Engineer: The target is D-ribose pyranase from Actinobacillus pleuropneumoniae serotype 7: MKKTAVLNAQLSGVIASLGHTDGLTICDAGLPIPSEQQCVDLALTKGIPSFLSTLEVVLTELFVERILLAEEIKQANPTIEQQLLEMINKLAQTQGRQIEIEYVVHSEFKQRSNQAKAVVRTGECSPYANVILYSGVPF

The binder is an antibody Fv, and its starting sequences are: VH: QVQLVQSGAEVKKPGASVKVSCKASGYTFTKYEIEWVRQAPRQGLEWMGEIVPLAGISRLNQKFKDRVTMTRDTSTSTVYMELSSLRSEDTAVYYCARLNDLLYLDYWGQGTLVTVSS VL: DIVMTQTPLSLSVTPGQPASISCRSSQSVVLSDGMTVLYWYLHKPGQPPQLLIYEVSNRASGVPDRFSGSGSGTDFTLKISRVEAEDVGVYYCMQYRYGRITFGGGTKVEIK

The predicted pose of the binder on its target:
């Protein structure tokens, strides 16, 4: 028998509903989220859940063809960037397909995130700890 | 009511520096970028650069990169633009403006006249 | 940098007559998601610039119906169907690609 890694019912439903080219944003506690956008708010308190722990769990259940990051992460949060890219490289190996990595300025990232199918808000307090995951097809 | 209030007019000599402030109110300061735009007499609008208040990161027009510093103070919700090695052609009205979610400048400061004369 | 070229440099219009302003970009101002980051501003003396049109053709809140924007690719147009005294000022197109703003050179509109 298989157990899914994602126990949160709303997040499981969002992941299951992603179509090809749909985006899912995983964000820090401070990213602006429009009131009309579907938001899975996981933030319990400062730092919980972390961005990286949330990303790790989501990546176990999603085929990813492309990700989007803000360029500012490179200067302001290189530690998170490095660990995120390591997770993406590992996923590319395990899913058998390369993942395109795109960087845009943070203003454009926010605009693109407003178009995502849903946003997963974490308790992460460090800056620019945000990614948009674009769902792929595993064949 | 979003508001950007700039510091007052300045008169400077060539070679000096000027620091213009822009105090933001009516929104969460760290969530939106601030642009600096100037207009010299009989000239068009000229973008000088952008500051991202969240991390204090700036992106500058190459024309000014060696002479412009953009900073912010999150405790006072204020951004600053400092232009050094002033020349007479730097005489202009300097504006701060907020970049919104649709990537245009929605709120502008009242403008700050900087006059550079010998 | 993306160069924005406006024509004409100035326009003298009889009240109630139309005006048309052209803006051409040196390269595409379309983002990877298809959004066109092309905007029009009006700058009146003694006031900050005012947004008229966003994303090529959408009027900003409070902007009269006589203003319209159009265009695609690298060629864009602002039209004023009936120029009024309050429309006097300098019109600018603007782009925001790669996080860098450039303005057109401006078009001064005057009443004849």
């Amino acid at each position: 028998m298989k157990k899914t890694a994602v126990l949160n019912a709303q997040l499981s439903g969002v992941i299951a509903s992603l179509g090809h080219t749909d985006g899912l944003t995983i964000c820090d506690a401070g990213l602006p989220i429009p009131s009309e956008q579907q938001c899975v708010d996981l933030a319990l308190t400062k730092g919980i859940p972390s961005f990286l722990s949330t990303l790790e769990v989501v990546l176990t259940e999603l085929f990813v063809e492309r990700i989007l990051l803000a360029e500012e992460i490179k200067q302001a949060n290189p530690t998170i960037e490095q660990q995120l890219l390591e997770m993406i490289n590992k996923l590319a190996q395990t899913q058998g397909r390369q993942i395109e990595i795109e960087y845009v300025v943070h203003s454009e990232f926010k605009q693109r995130s407003n178009q995502a199918k849903a946003v997963v808000r974490t308790g992460e307090c460090s800056p620019y700890a945000n990614v948009i995951l674009y769902s792929g097809v595993p064949f | 009511q979003v508001q950007l209030v700039q510091s007052g007019a300045e008169v400077k000599k060539p070679g000096a520096s000027v620091k213009v402030s822009c105090k933001a109110s009516g929104y969460t300061f760290t969530k939106y970028e601030i642009e600096w735009v100037r207009q010299a007499p009989r000239q068009g609008l000229e973008w000088m650069g952008e500051i991202v208040p969240l991390a204090g990161i700036s992106r500058l027009n190459q024309k000014f990169k060696d002479r412009v510093t953009m900073t912010r103070d999150t405790s006072t919700s204020t951004v600053y633009m400092e232009l050094s090695s002033l020349r007479s052609e730097d005489t202009a009205v300097y504006y701060c403006a907020r970049l919104n979610d649709l990537l245009y400048l929605d709120y502008w400061g009242q403008g700050t006249l900087v006059t550079v004369s010998s | 940098d993306i160069v924005m070229t406006q024509t004409p440099l100035s326009l003298s219009v009889t009240p109630g007559q139309p005006a048309s302003i052209s803006c051409r970009s040196s390269q595409s101002v379309v983002l990877s998601d298809g959004m066109t980051v092309l905007y029009w501003y009006l700058h009146k003396p003694g006031q900050p610039p005012q947004l008229l049109i966003y994303e090529v053709s959408n009027r900003a809140s409070g902007v009269p119906d006589r203003f319209s924007g159009s265009g695609s690719g690298t060629d864009f147009t602002l039209k004023i169907s009936r120029v009024e005294a309050e429309d006097v000022g300098v019109y600018y197109c603007m782009q925001y690609r790669y996080g860098r703003i450039t303005f057109g050179g401006g078009t001064k509109v005057e009443i004849k």

Where do they meet?

Analyst: Every structure and outcome here is a computer prediction, with nothing measured. Numbering is sequential along each chain. The site centres on the target's helical stretch from H106 to Q115, with E72, P32 and Y128 nearby. Heavy E33 and R59 form salt bridges with target K110 and E72 respectively, and heavy L103 rests on target S107 and Q111. The light chain meets the same stretch through CDR-L1 and Y96. This design is our first template, meaning the best so far, against which each mutant is judged.

Engineer: I'm thinking about R to L at heavy position 59. Is it worth it?

Analyst: Probably not; binding is predicted to fall sharply. This CDR-H2 arginine pairs with target E72 and lies against target V105. Leucine cannot supply the charge, which may be why the mutant has no reliable pose.

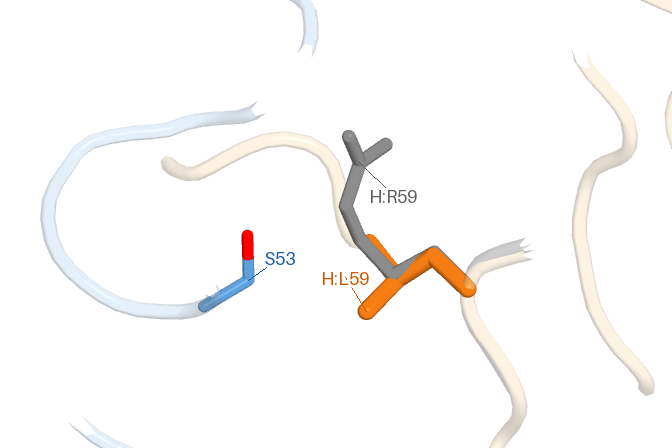
R to L at heavy 59 near target S53, with the template overlaid on the new pose, the old side chain gray, the new one orange and the target's residues blue. These views use one predicted model apiece and draw its polar contacts as dashes; the text counts only contacts that most of the models share.

Engineer: With I to N at heavy position 57 and L to Y at light position 31, would binding suffer?

Analyst: Yes, a large loss is predicted. Heavy I57 rests against target E72, and light L31 against target E108. Added polarity or bulk could spoil that packing, but the mutant's placement is uncertain and neither change can be singled out.

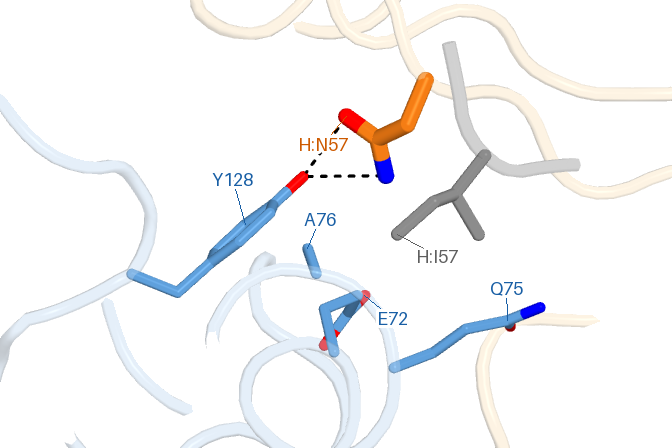
I to N at heavy 57, with target E72, Q75, A76 and Y128.

Engineer: Predict the consequence of three heavy changes: K to D at position 31, L to R at 54 and I to F at 57.

Analyst: Probably stronger engagement, and this becomes the template. Heavy D31 keeps the packing on target P32 and the backbone hydrogen bond to target K110, whose charge may suit an acidic neighbour. Heavy R54 leaves target Y128 to hydrogen-bond with the backbone of target G30. Heavy F57 gives up target E72 and only grazes Q75 and Y128. Light D33 loses its hydrogen bonds to target Q111 and Q115. The gain belongs to the changes as a group.

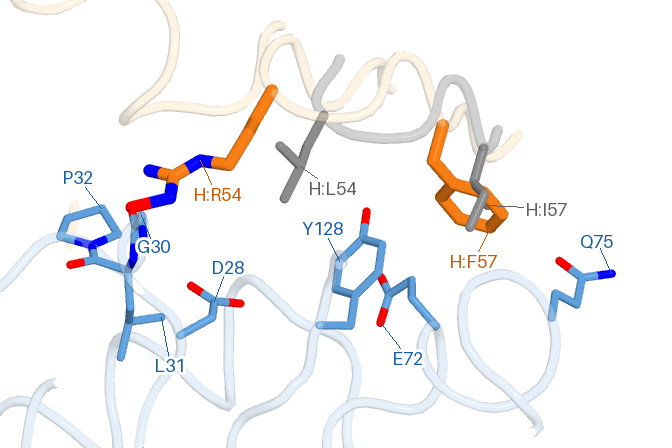
I to F at heavy 57 and L to R at heavy 54, with target G30, E72, Q75 and Y128.

Engineer: Good or bad for binding: R to K at light position 97, with Y to G at light 98?

Analyst: Good, by the prediction, and both are carried forward. In CDR-L3, K97 brushes target E108, where the arginine has no stable contact. Light Y98 only skims target V105, while G98 makes a backbone hydrogen bond to target E108. Glycine may let the loop settle closer, though its effect is not isolated.

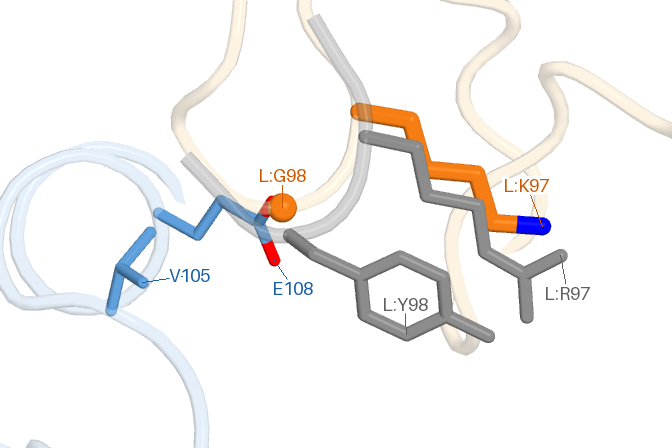
Y to G at light 98 and R to K at light 97, with target V105 and E108.

Engineer: Does M to F at light position 35 outperform the template?

Analyst: No, they are predicted to bind alike, so methionine stays. Either side chain lies against target Q111, and the ring seems to add nothing.

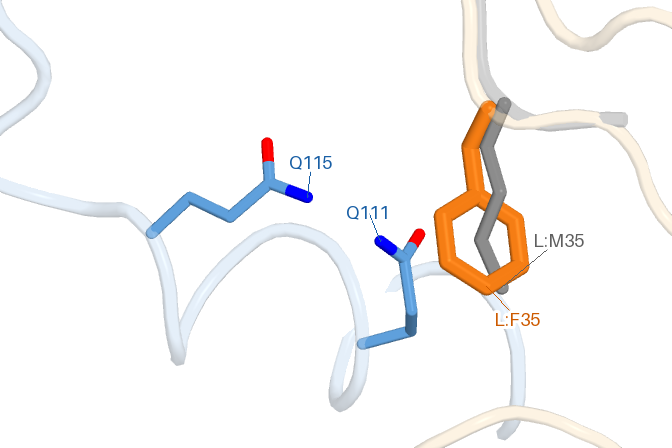
M to F at light 35, with target Q111 and Q115.

Engineer: Is S to E at light position 32 worth making, along with D to G at light 33?

Analyst: Probably not; binding is predicted to fall. Light S32 hydrogen-bonds to target E102 and R112, whereas glutamate puts a like charge beside E102. Glycine also removes the salt bridge that light D33 makes with target R112 in this template. Either could contribute.

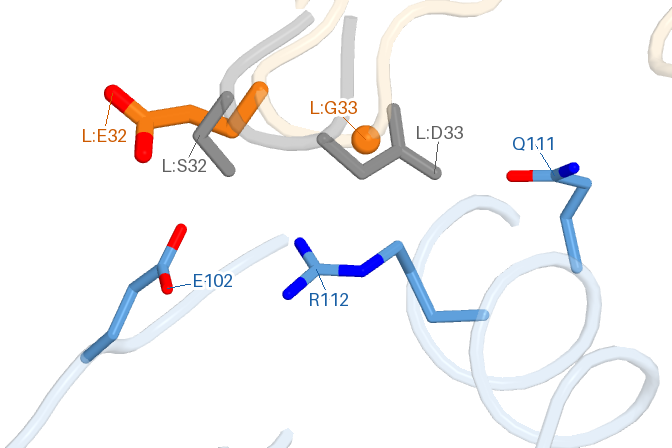
S to E at light 32 and D to G at light 33, with target E102, Q111 and R112.

Engineer: Would binding suffer from D to E at heavy position 31 plus S to Y at light position 32?

Analyst: Yes, it is expected to suffer badly. Heavy E31 keeps the same contacts. Light Y32 loses the hydrogen bond to target E102, but bonds to target R112 and Y134 and packs against L68. Elsewhere, heavy E50 comes near the like-charged target E72, and heavy L103 leaves target Q111. The bulky tyrosine may be shifting the whole antibody, but that is an inference.

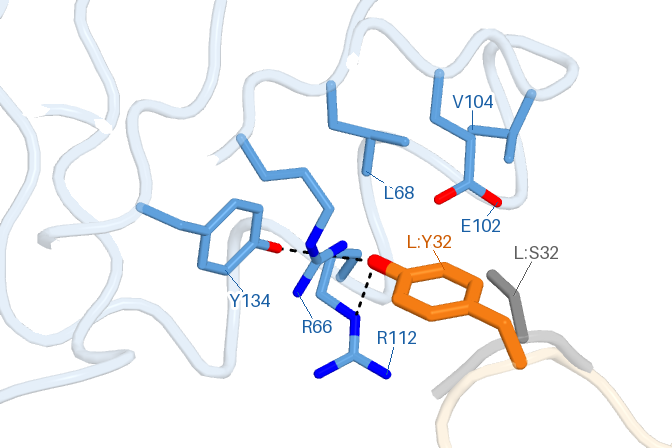
S to Y at light 32, with target L68, E102, R112 and Y134.

Engineer: What does D to Q at heavy position 101 do for engagement?

Analyst: Probably nothing, and the template stands. Both residues sit in CDR-H3 at the fringe of target Q111 and N114. Some contacts shift at light D33 and heavy L103, with no evident net effect.

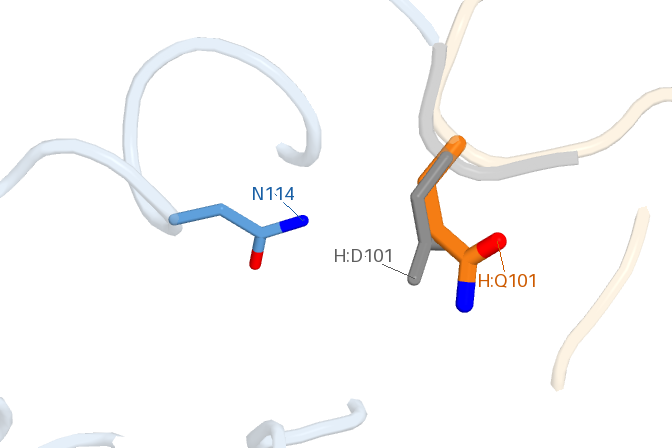
D to Q at heavy 101, with target N114.

Engineer: Good or bad: R to K at heavy position 54, with L to Y at light position 31?

Analyst: Very bad, as modelled, with no dependable pose. In this template heavy R54 forms a salt bridge with target D28, and light L31 packs against target E108. Lysine preserves the charge, and both mutants carrying light Y31 fare very poorly, so suspicion falls on the tyrosine, though neither isolates it.

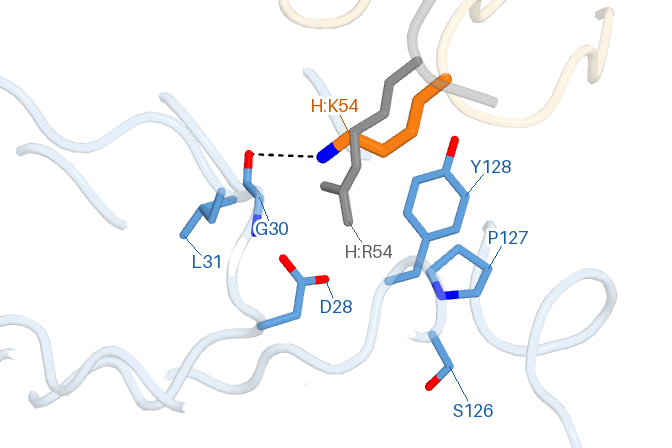
R to K at heavy 54, with target D28, G30 and Y128.

Engineer: Does L to H at heavy position 103 beat the template?

Analyst: No, it is predicted to underperform by a wide margin. Histidine keeps the packing on target S107, E108 and Q111 and adds a hydrogen bond to the S107 backbone. However, light D33 loses its salt bridge to target R112, and light M35 comes off target Q111. A polar ring may fit this central spot poorly and disturb its neighbours.

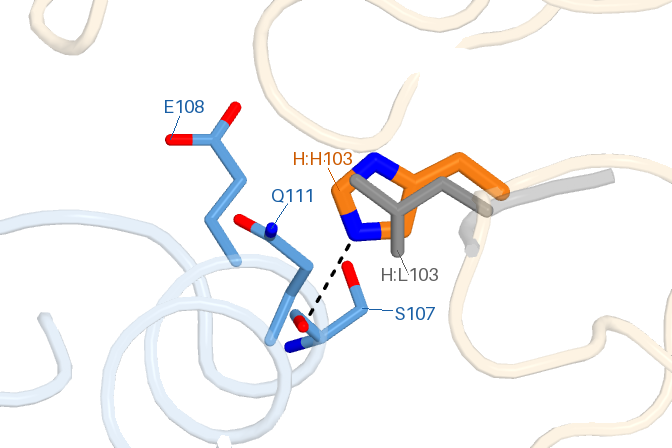
L to H at heavy 103, with target S107, E108 and Q111.

Engineer: How about R to E at heavy position 59? Worth it?

Analyst: Probably not; a steep drop in binding is predicted, and no pose is trustworthy. Glutamate replaces the positive partner of target E72 with a negative one, plausibly turning attraction into repulsion.

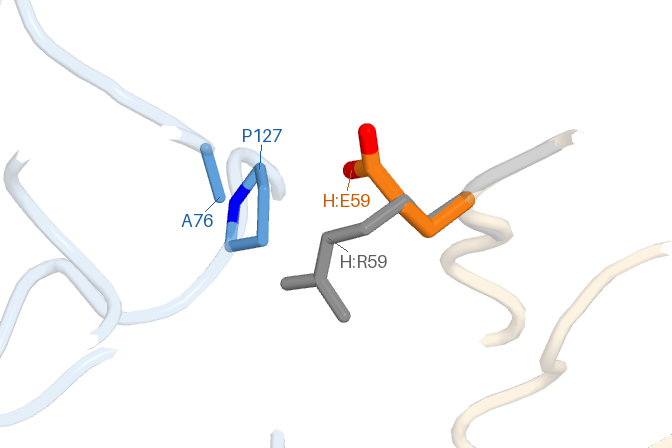
R to E at heavy 59, with target A76 and P127 and the template overlaid on the new pose.

Engineer: And with R to I at heavy position 59, would binding suffer?

Analyst: Yes, severely in the prediction, again without a settled pose. Isoleucine might pack against target V105 but cannot pair with target E72. Together with the leucine and glutamate results, this suggests that arginine's charge and reach matter here.

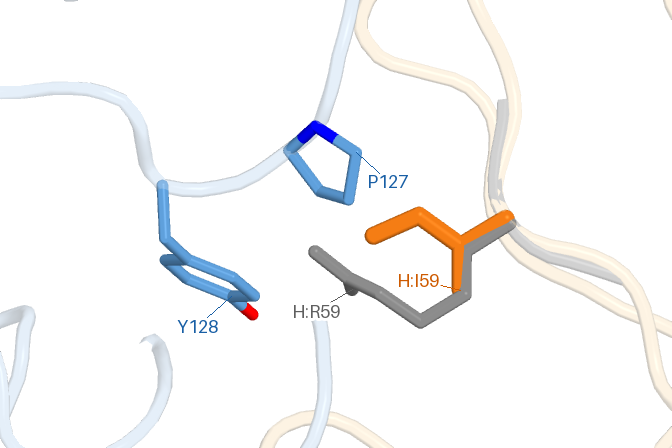
R to I at heavy 59, with target P127 and Y128 and the template overlaid on the new pose.

Engineer: Predict the effect of R to Y at heavy position 54 with S to Q at light position 32.

Analyst: Probably no change in engagement, so neither is kept. Heavy Y54 trades the salt bridge to target D28 for a hydrogen bond and spreads over target G30, P127 and Y128. Light Q32 still bonds to target R112 but no longer to E102. Gains and losses may cancel.

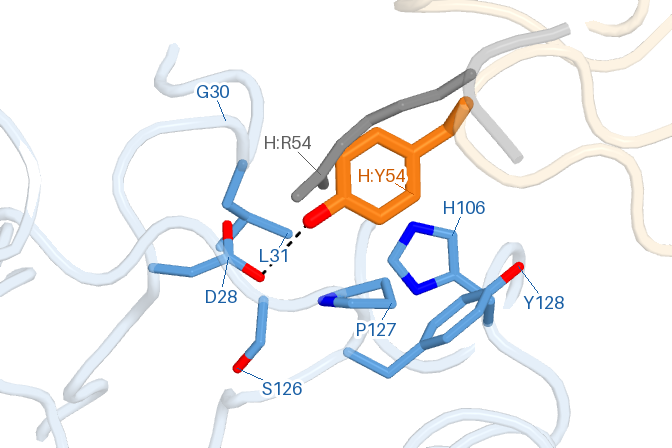
R to Y at heavy 54, with target D28, G30, P127 and Y128.

Engineer: Is R to L at heavy position 54, with V to L at light position 29, good or bad?

Analyst: Neither, by the prediction, and the template is unchanged. Heavy L54 returns to target Y128, giving up target D28 and G30. Light position 29 has no lasting contact either way. A charge at heavy 54 therefore looks dispensable.

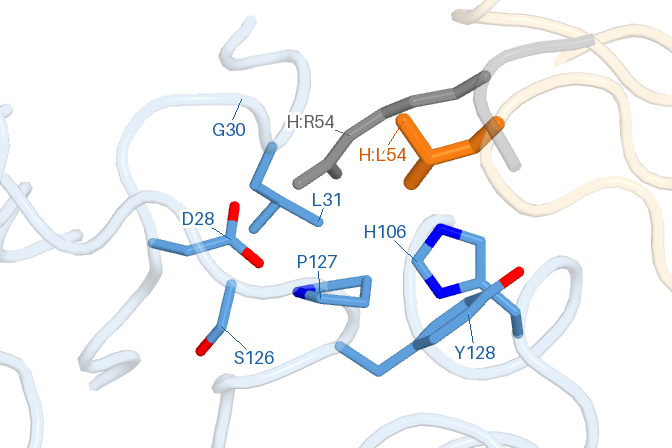
R to L at heavy 54, with target D28, G30 and Y128.

Engineer: Does E to R at heavy position 33 outperform the template?

Analyst: No, its computed binding is far weaker, and its placement is unresolved. This CDR-H1 glutamate pairs with target K110, so arginine would presumably set positive against positive.

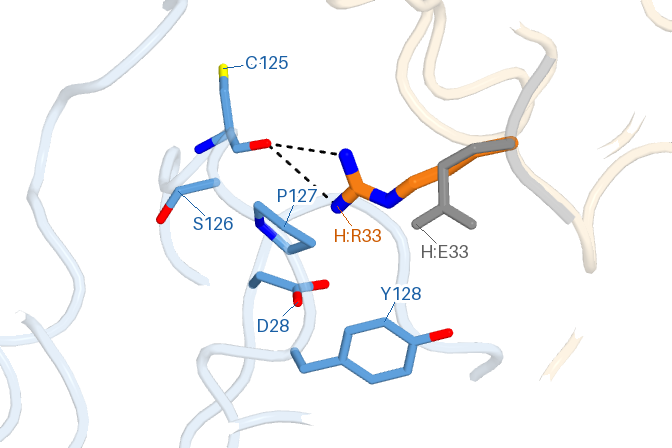
E to R at heavy 33, with target D28, C125 and Y128 and the template overlaid on the new pose.

Engineer: Is D to T at heavy position 101 worthwhile?

Analyst: Not for binding; no change is expected, and aspartate stays. Threonine, like aspartate and glutamine, hardly reaches target Q111 and N114, which probably explains the tolerance.

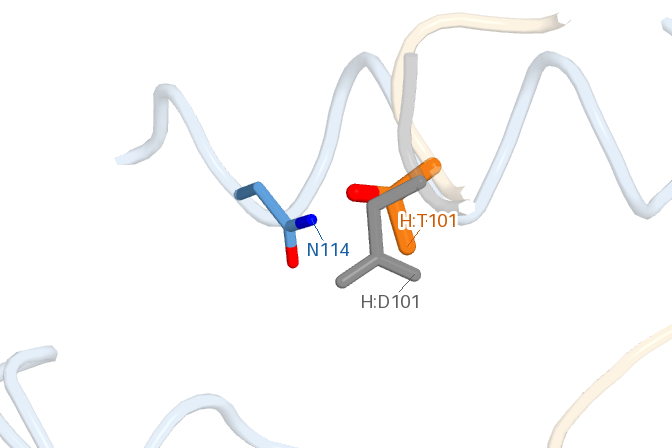
D to T at heavy 101, with target N114.

Engineer: Would V to D at heavy position 52 hurt binding?

Analyst: No, binding is predicted to improve greatly, and this mutant becomes the template. In CDR-H2, valine only brushes target Y128, while aspartate packs against it and forms a hydrogen bond. A carboxylate is a good acceptor for a tyrosine hydroxyl, a likely reason for the gain from this single change.

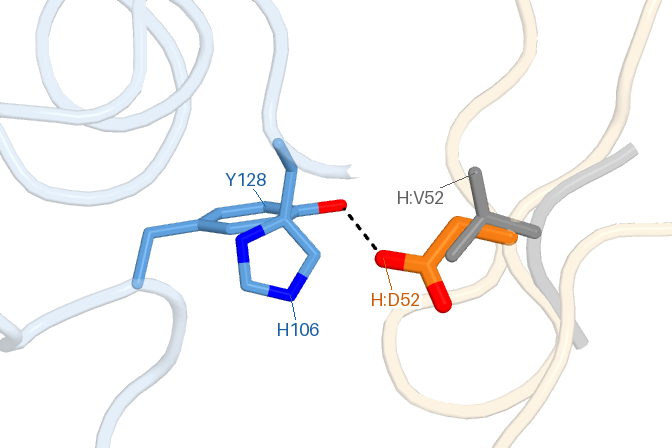
V to D at heavy 52, with target H106 and Y128.

Engineer: What follows from Y to E at heavy position 32, D to W at heavy 52 and G to I at light 98?

Analyst: Probably much weaker engagement, with no credible pose. In this template heavy Y32 just skims target K110, and light G98 target V105. Tryptophan removes the carboxylate that bonds to target Y128 and adds considerable bulk, making it a natural suspect, but the other changes may share the blame.

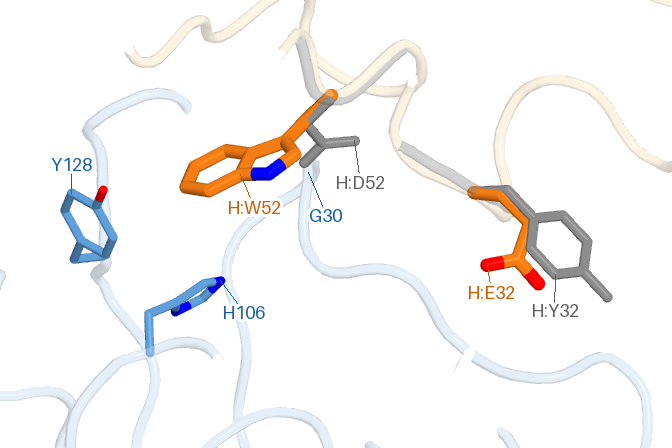
D to W at heavy 52 and Y to E at heavy 32, with target G30, H106 and Y128 and the template overlaid on the new pose.

Engineer: Good or bad: E to W at heavy position 33, Y to F at light 96 and G to V at light 98?

Analyst: Bad, with a large predicted loss and no clear placement. The mutant lacks both the heavy E33 charge that pairs with target K110 and the hydroxyl of light Y96, a residue that hydrogen-bonds to target S107. Valine may also restrict the light loop. These effects cannot be separated.

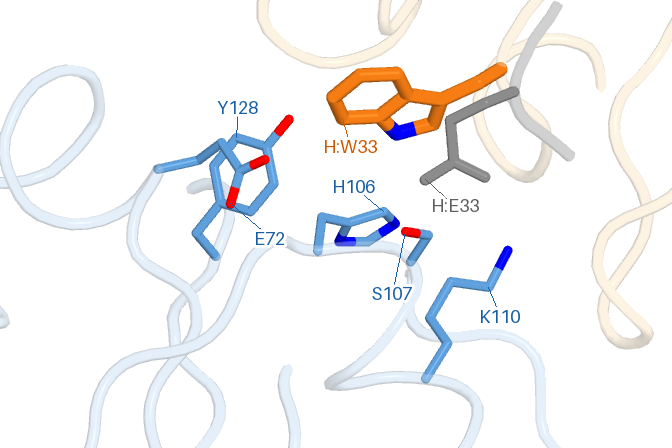
E to W at heavy 33, with target H106, S107 and K110.

Engineer: Which design ranks highest overall?

Analyst: The template carrying heavy D31, D52, R54 and F57 with light K97 and G98. It has a confidently modelled interface and is predicted to bind far better than the start: VH: QVQLVQSGAEVKKPGASVKVSCKASGYTFTDYEIEWVRQAPRQGLEWMGEIDPRAGFSRLNQKFKDRVTMTRDTSTSTVYMELSSLRSEDTAVYYCARLNDLLYLDYWGQGTLVTVSS VL: DIVMTQTPLSLSVTPGQPASISCRSSQSVVLSDGMTVLYWYLHKPGQPPQLLIYEVSNRASGVPDRFSGSGSGTDFTLKISRVEAEDVGVYYCMQYKGGRITFGGGTKVEIK

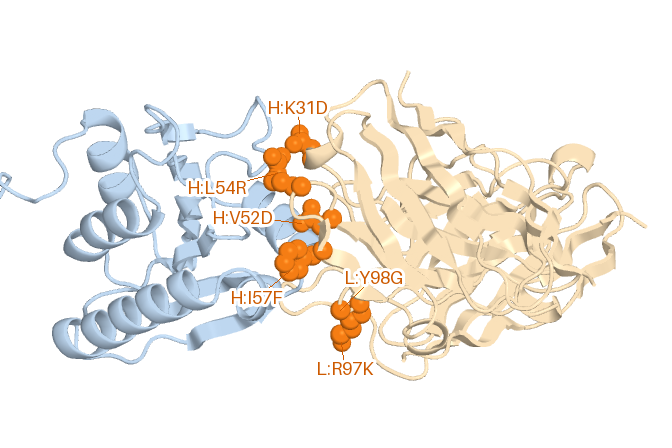
The whole final complex, with the target pale blue, the binder pale orange and side chains that differ from the start as orange spheres.

Engineer: So what does this target want from a binder?

Analyst: The predictions favor complementary charges: arginine at heavy 59 for target E72, and glutamate at heavy 33 for target K110. They also favor aspartate at heavy 52 to hydrogen-bond with target Y128, against which heavy A55 and F57 pack, and leucine at heavy 103 on target S107, E108 and Q111.

On the light chain they lean toward L31 against target E108, a modest polar residue at 32 and aspartate at 33 near target R112, Y96 for target S107, and glycine at 98. That evidence is softer because it comes from combined changes. Heavy 54, heavy 101 and light 35 appear more forgiving.

The predictions argue against removing or reversing the charges at heavy 33 and 59, placing an acid beside target E102, or putting histidine at heavy 103. They also suggest caution with large rings at light 31, light 32 and heavy 52. A new local contact can come with weaker predicted binding when the rest of the interface shifts.